Designing an antibody Fv against human thyroglobulin

The target is a type-1 domain of human thyroglobulin: PTTCEKSRTSGLLSSWKQARSQENPSPKDLFVPACLETGEYARLQASGAGTWCVDPASGEELRPGSSSSAQC

The starting Fv, numbered sequentially along each chain, is: VH: QVQLVQSGAEVKKPGASVKVSCKASGYTFTNYDMNWMRQAPGQGLEWMGWISSFFNAPTYADKFQGRVTFTLDTSISTAYMELSRLRSDDTAVYYCARGPIGKPYEYGLDIWGQGTLVTVSS VL: DVVMTQSPLSLPVTLGQPASISCRSSQSLLDSDGDTFLHWYLQKPGQSPQLLIYEVSNRASGVPDRFSGSGSGTDFTLKISRVEAEDVGVYYCMQFLDLAATFGQGTKLEIK

Modelled complex:
Amino acid sequence: PTTCEKSRTSGLLSSWKQARSQENPSPKDLFVPACLETGEYARLQASGAGTWCVDPASGEELRPGSSSSAQC
Amino acid sequence: QVQLVQSGAEVKKPGASVKVSCKASGYTFTNYDMNWMRQAPGQGLEWMGWISSFFNAPTYADKFQGRVTFTLDTSISTAYMELSRLRSDDTAVYYCARGPIGKPYEYGLDIWGQGTLVTVSS
Amino acid sequence: DVVMTQSPLSLPVTLGQPASISCRSSQSLLDSDGDTFLHWYLQKPGQSPQLLIYEVSNRASGVPDRFSGSGSGTDFTLKISRVEAEDVGVYYCMQFLDLAATFGQGTKLEIK
């Protein structure tokens, strides 16, 4: 499995456990990384708190206006 | 009351795909995840994976990774399982079953569909 | 992968007598939050499985109190204090550790 796929599995587990501990869980409090079919990170990531751009290979957040991708 | 109703039996050729639906009623669909199992004739239950309604994000058992896809249509409270590149040993009854998310419910798979027989033969 | 091993695989029981089914996991089922998601199901002939016991020892709604579950770590037991004709079927344990589930092989309970 790729770095994104491992991160997605770990993130899903963490988010699932968090939701299970709550009486009224909300998806917007939870984050699961999005991976492409290639196994790389999708350039645009999202959570209930907002969206941001990441480097497809590493998953590291890019600064606004900084791009190793086509502007996310 | 609370129930999961699955689509009808399918007969398929090796190499084809099948898509089984599982329609939920009587409860808030997004408060539960959906699990998929299968049971070959005369054999035990086999877990295929699950999909979280919170993320529309599936998890697949390793055996099925790359061949199975779970999807949800929350507007009609329906879950789907699609299995591709079918082989004769995919002949089985396929079940959906819900599992709760959050408190106060920490039940296992408390409601199951009636099962869908998929026969794969040449 | 967590392997679940049930014993016995075939369990003939005299009506009215107790029955006991063992389920053993290849690793501890105690998760990082202190929960144990070990569940028991009964599949009666010609029917879909039904939940009997969840999280080791909690009876599901509508399940008679003659059914009980116990265990911890890697060893779990389902007991029926007095077997009735309606208890015939195949019993499965299932674990759900770290987003992955596996079932035991099943124990077929029959009245002898």

None of these binders has been made or tested, so every structure and binding effect here is a prediction.

How does predicted binding shift, if at all, with heavy P104N and light F96H? It shifts upward, and this mutant becomes the template, the best design so far, on which further replacements are made. Light H96 lies against target W16 as the phenylalanine did, offering a more polar ring. Heavy position 104 has no lasting contact before or after, so the contacts leave the gain unexplained.

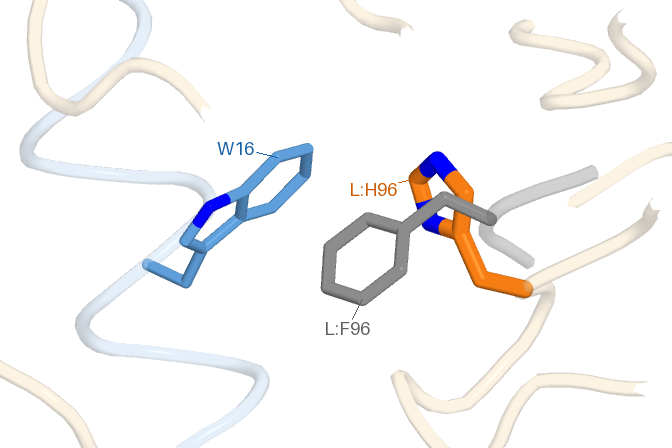
Light F96H is shown with target W16, with the old side chain gray, the new one orange and the target blue. These views use one predicted model apiece and draw its polar contacts as dashes; the text goes by what most predictions agree on, which may be fewer bonds.

Do light D33Y and F37E weaken or strengthen modelled binding? They weaken it greatly, and the template stays. Light D33 formed a salt bridge with target K17, and light F37 rested on target W16 and R20, whereas the mutant has no reliable placement. Removing a charge pair while putting a carboxylate on an aromatic contact probably costs too much.

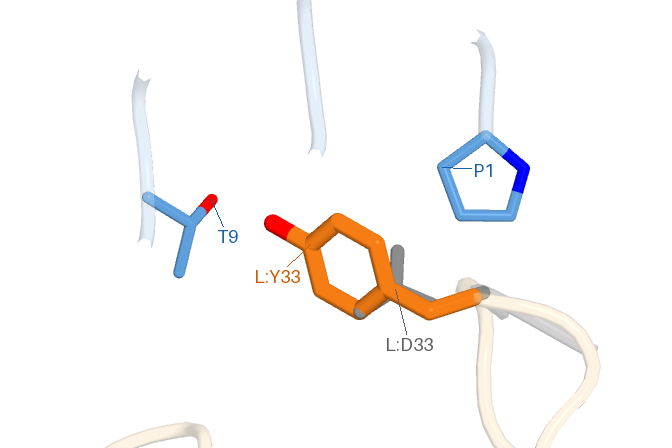
Light D33Y is shown with target P1 and T9, the old binder overlaid on the new pose.

Are heavy P58A and light S32D a gain-of-affinity pair? Yes, predicted affinity improves, and both enter the template. The backbone hydrogen bond to target R8 passes from heavy position 58 to heavy N56, and heavy F55 trades target V32 for W16 and A19. Light position 32 makes no lasting contact either way, while light D31 and D35 lose salt bridges to target K17 and R20. Removing proline may let the heavy CDR-H2 loop settle better, though neither replacement is tried alone.

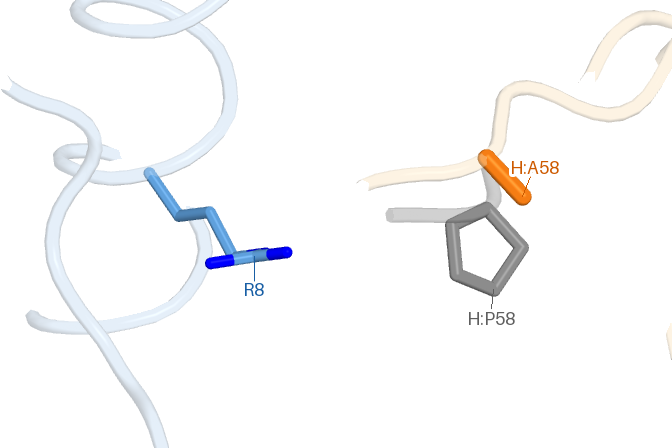
Heavy P58A is shown with target R8.

Which way, if any, does computed binding move with heavy I101S and G102P? It hardly moves, and neither is kept. Heavy P102 presses on target W16, A19 and R20, where glycine made only glancing contacts, and heavy position 101 stays marginal. The pose shifts: heavy D33 gains a hydrogen bond to target W16, but heavy N56 loses its bond to target R8. Gains and losses may cancel.

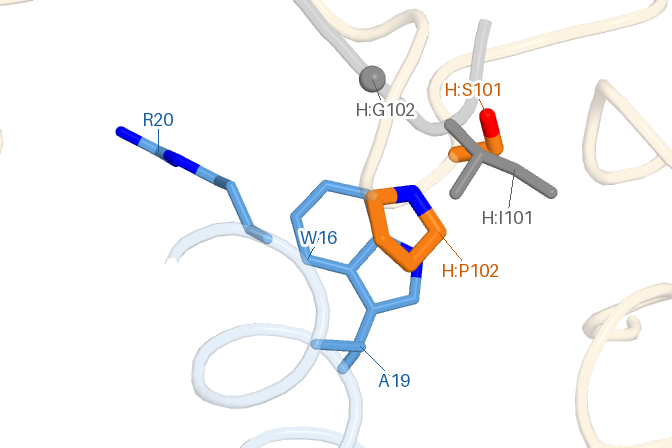
Heavy G102P and I101S are shown with target W16, A19 and R20, the old binder overlaid on the new pose.

Do heavy A57Y and K103Q weaken or strengthen predicted binding? They weaken it sharply and are dropped. Heavy Y57 adds target R8 to its contact with L12, and heavy Q103 keeps lysine's contacts with target S21, Q22 and E23, adding a backbone bond to R20. However, heavy W50 loses target L12 and W16, and heavy F55 also loses L12. The bulky tyrosine may displace these hydrophobic neighbours.

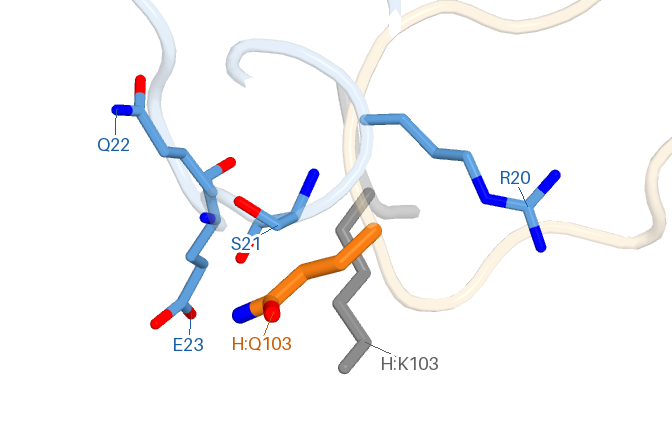
Heavy K103Q is shown with target R20, S21, Q22 and E23.

Do heavy F55L and T59W bring a gain in affinity? No, computed affinity is about unchanged, and the template stands. Heavy L55 keeps target L12, S15 and W16 but gives up A19 and L30. Heavy W59 covers target T9 and L12, where threonine only grazed L12, perhaps compensating for the smaller leucine.

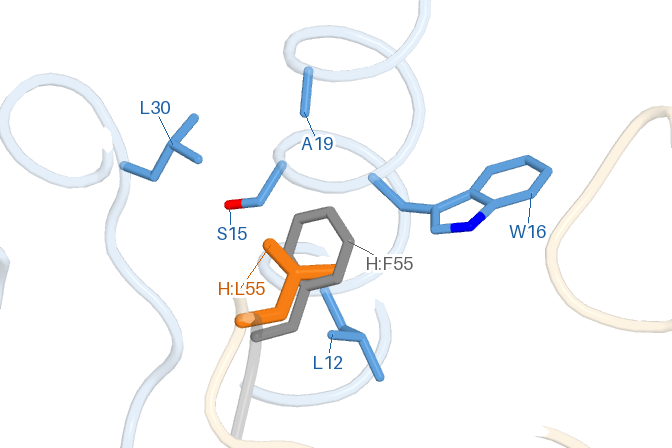
Heavy F55L is shown with target L12, S15, W16, A19 and L30.

How does modelled binding respond to heavy P100A and G102S? It shifts downward, so both are left behind. Heavy S102 turns glycine's faint contacts into a hydrogen bond to the backbone of target Q22 and a firmer contact with P25. Yet heavy W50 loses target W16, and heavy K103 nears the like charge of target R20. Heavy position 100 has no lasting contact either way, but its proline may brace the loop.

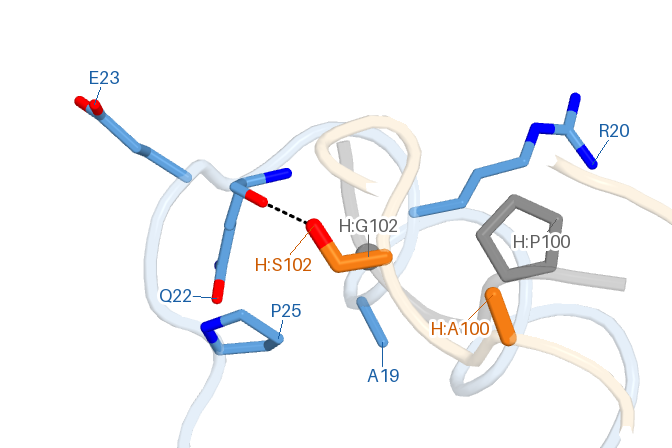
Heavy G102S and P100A are shown with target A19, R20, Q22, E23 and P25.

Is predicted binding weaker or stronger with heavy F55S and N56S? It is far weaker, and the template holds. Heavy F55 spanned target L12, S15, W16, A19 and L30, and the heavy N56 backbone bonded to target R8. The mutant finds no dependable pose, plausibly because serine is too small and polar for that largely hydrophobic patch.

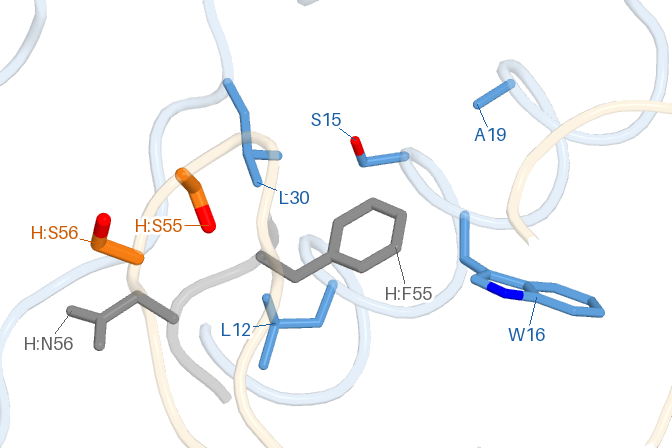
Heavy F55S and N56S are shown with target L12, S15, W16, A19 and L30.

Are heavy N56D and light D98E gain-of-affinity replacements? Yes, predicted affinity improves slightly, making this the template. Their contacts are unchanged: heavy D56 keeps the backbone bond to target R8, and light E98 still touches target L13 and pairs with K17. An added negative charge near the arginine, or a longer reach toward the lysine, might help.

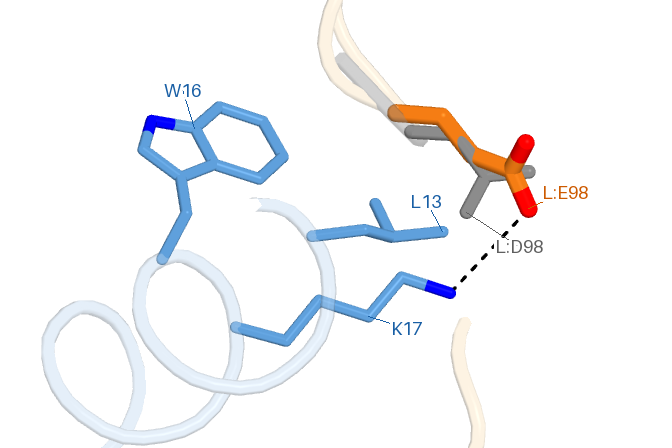
Light D98E is shown with target L13, W16 and K17.

What happens to computed binding with heavy F55V and light L97Q? It falls steeply, and neither carries forward. Heavy V55 abandons target helix residues L12, S15, W16 and A19, touching only L30 and V32. Light Q97 merely brushes the target and loses leucine's backbone bond to target R20. Short, branched valine may be unable to reach where phenylalanine and leucine do.

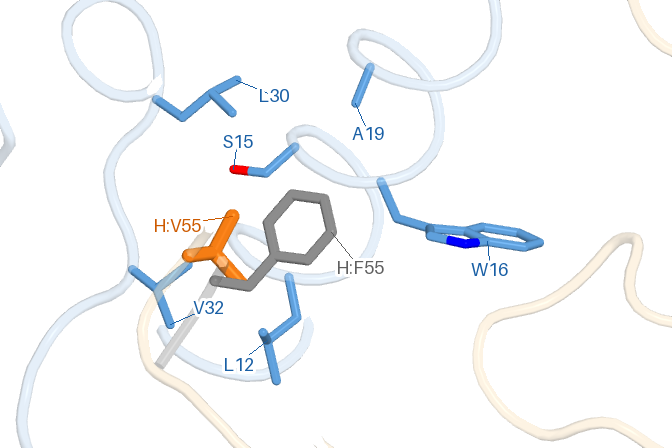
Heavy F55V is shown with target L12, S15, W16, A19, L30 and V32.

Do heavy I101R and light L99F weaken or strengthen modelled binding? They weaken it greatly, leaving the template as it is. Heavy R101 meets target A19 more closely than isoleucine did, and light F99 retains target L12, L13 and W16, but heavy W50 loses W16. The larger ring may crowd this cluster, or arginine may be unwelcome near target R20.

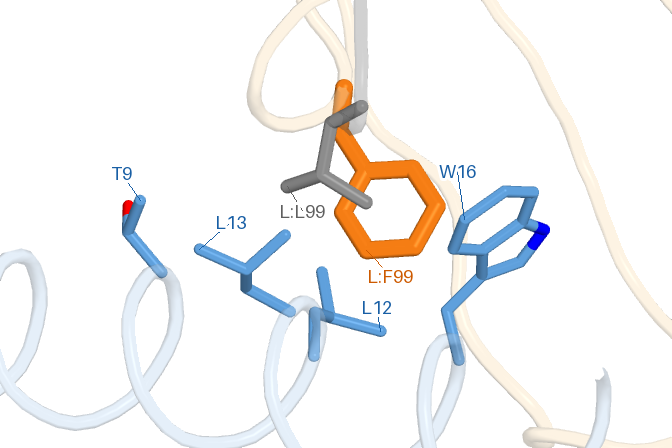
Light L99F is shown with target T9, L12, L13 and W16.

Does affinity gain from heavy F55Y and light F37A? No, predicted affinity drops a long way, and both are discarded. No trustworthy pose emerges. Alanine removes the light-chain ring that lay against target R20, while tyrosine brings a hydroxyl to the patch around target L12, W16 and L30; either could be responsible.

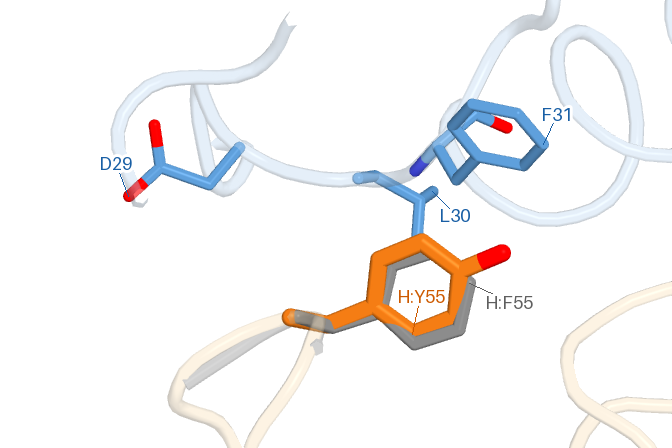
Heavy F55Y is shown with target D29, L30 and F31, the old binder overlaid on the new pose.

How does expected binding shift, if at all, with heavy Y107F and light E98G? It shifts downward, and the template remains. Heavy F107 keeps tyrosine's contact with target R20, but light G98 loses the salt bridge to target K17 and only skims L13. Light D31 and F37 also let go of target R20, so a looser light-chain hold is a likely cause.

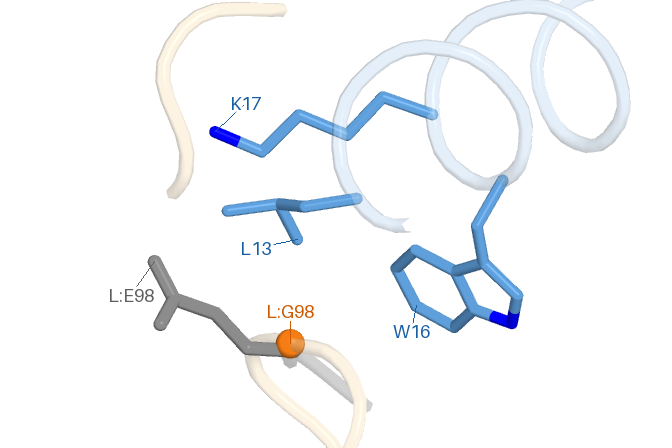
Light E98G is shown with target L13, W16 and K17.

Do heavy G102A and K103R weaken or strengthen predicted binding? Neither; it is roughly steady, and they are not adopted. Heavy A102 firms up glycine's faint contact with target P25. Heavy R103 exchanges target S21 and E23 for R20 while preserving the backbone bond to Q22, apparently an even trade.

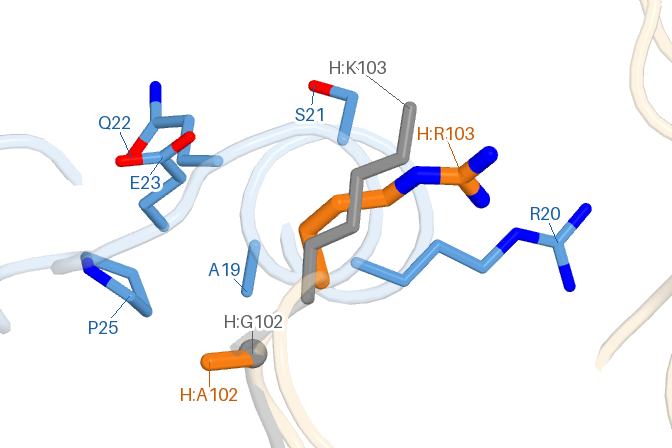
Heavy K103R and G102A are shown with target A19, R20, S21, Q22, E23 and P25.

Which design is best overall? The last template, carrying heavy N56D, P58A and P104N with light S32D, F96H and D98E, is predicted to bind far better than the start, with moderate confidence in its interface: VH: QVQLVQSGAEVKKPGASVKVSCKASGYTFTNYDMNWMRQAPGQGLEWMGWISSFFDAATYADKFQGRVTFTLDTSISTAYMELSRLRSDDTAVYYCARGPIGKNYEYGLDIWGQGTLVTVSS VL: DVVMTQSPLSLPVTLGQPASISCRSSQSLLDDDGDTFLHWYLQKPGQSPQLLIYEVSNRASGVPDRFSGSGSGTDFTLKISRVEAEDVGVYYCMQHLELAATFGQGTKLEIK

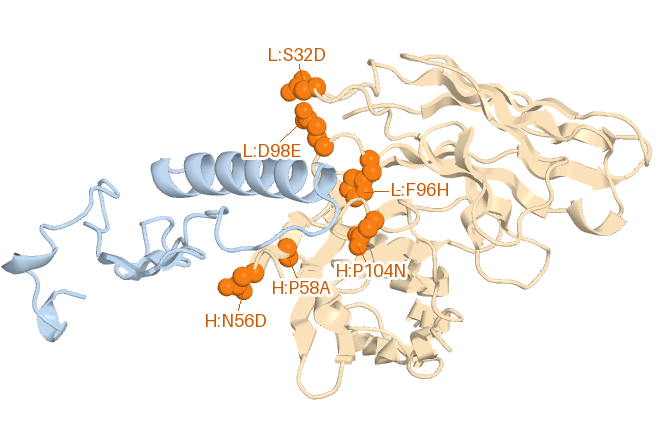
The final complex shows the target in pale blue, the binder in pale orange and the replaced side chains as orange spheres.

What does this target want from a binder? The predictions favor hydrophobic cover for target L12, L13 and W16, supplied by heavy W50 and F55 and light L99, alongside light H96 and a small heavy A57. Heavy position 55 appears to need a sizeable nonpolar side chain, with leucine tolerated in company with heavy W59. Heavy F54 covers target P25 to P27 and L30, while heavy K103 and, in the final model, N104 hydrogen-bond to the target backbone at Q22 and E23.

Around the target's basic residues, the predictions favor acids and rings: light E98 for target K17, and light D31, light F37 and heavy Y107 for target R20. Backbone bonds add to these, from heavy D56 to target R8 and from light H96 and L97 to target R20.

Because replacements come in pairs, individual blame is uncertain. Still, the predictions argue against serine, valine or tyrosine at heavy 55, extra bulk at heavy 57 or light 99, removing the ring at light 37 or the acids at light 33 and 98, and new contacts that come at the cost of pulling heavy W50 off target L12 or W16.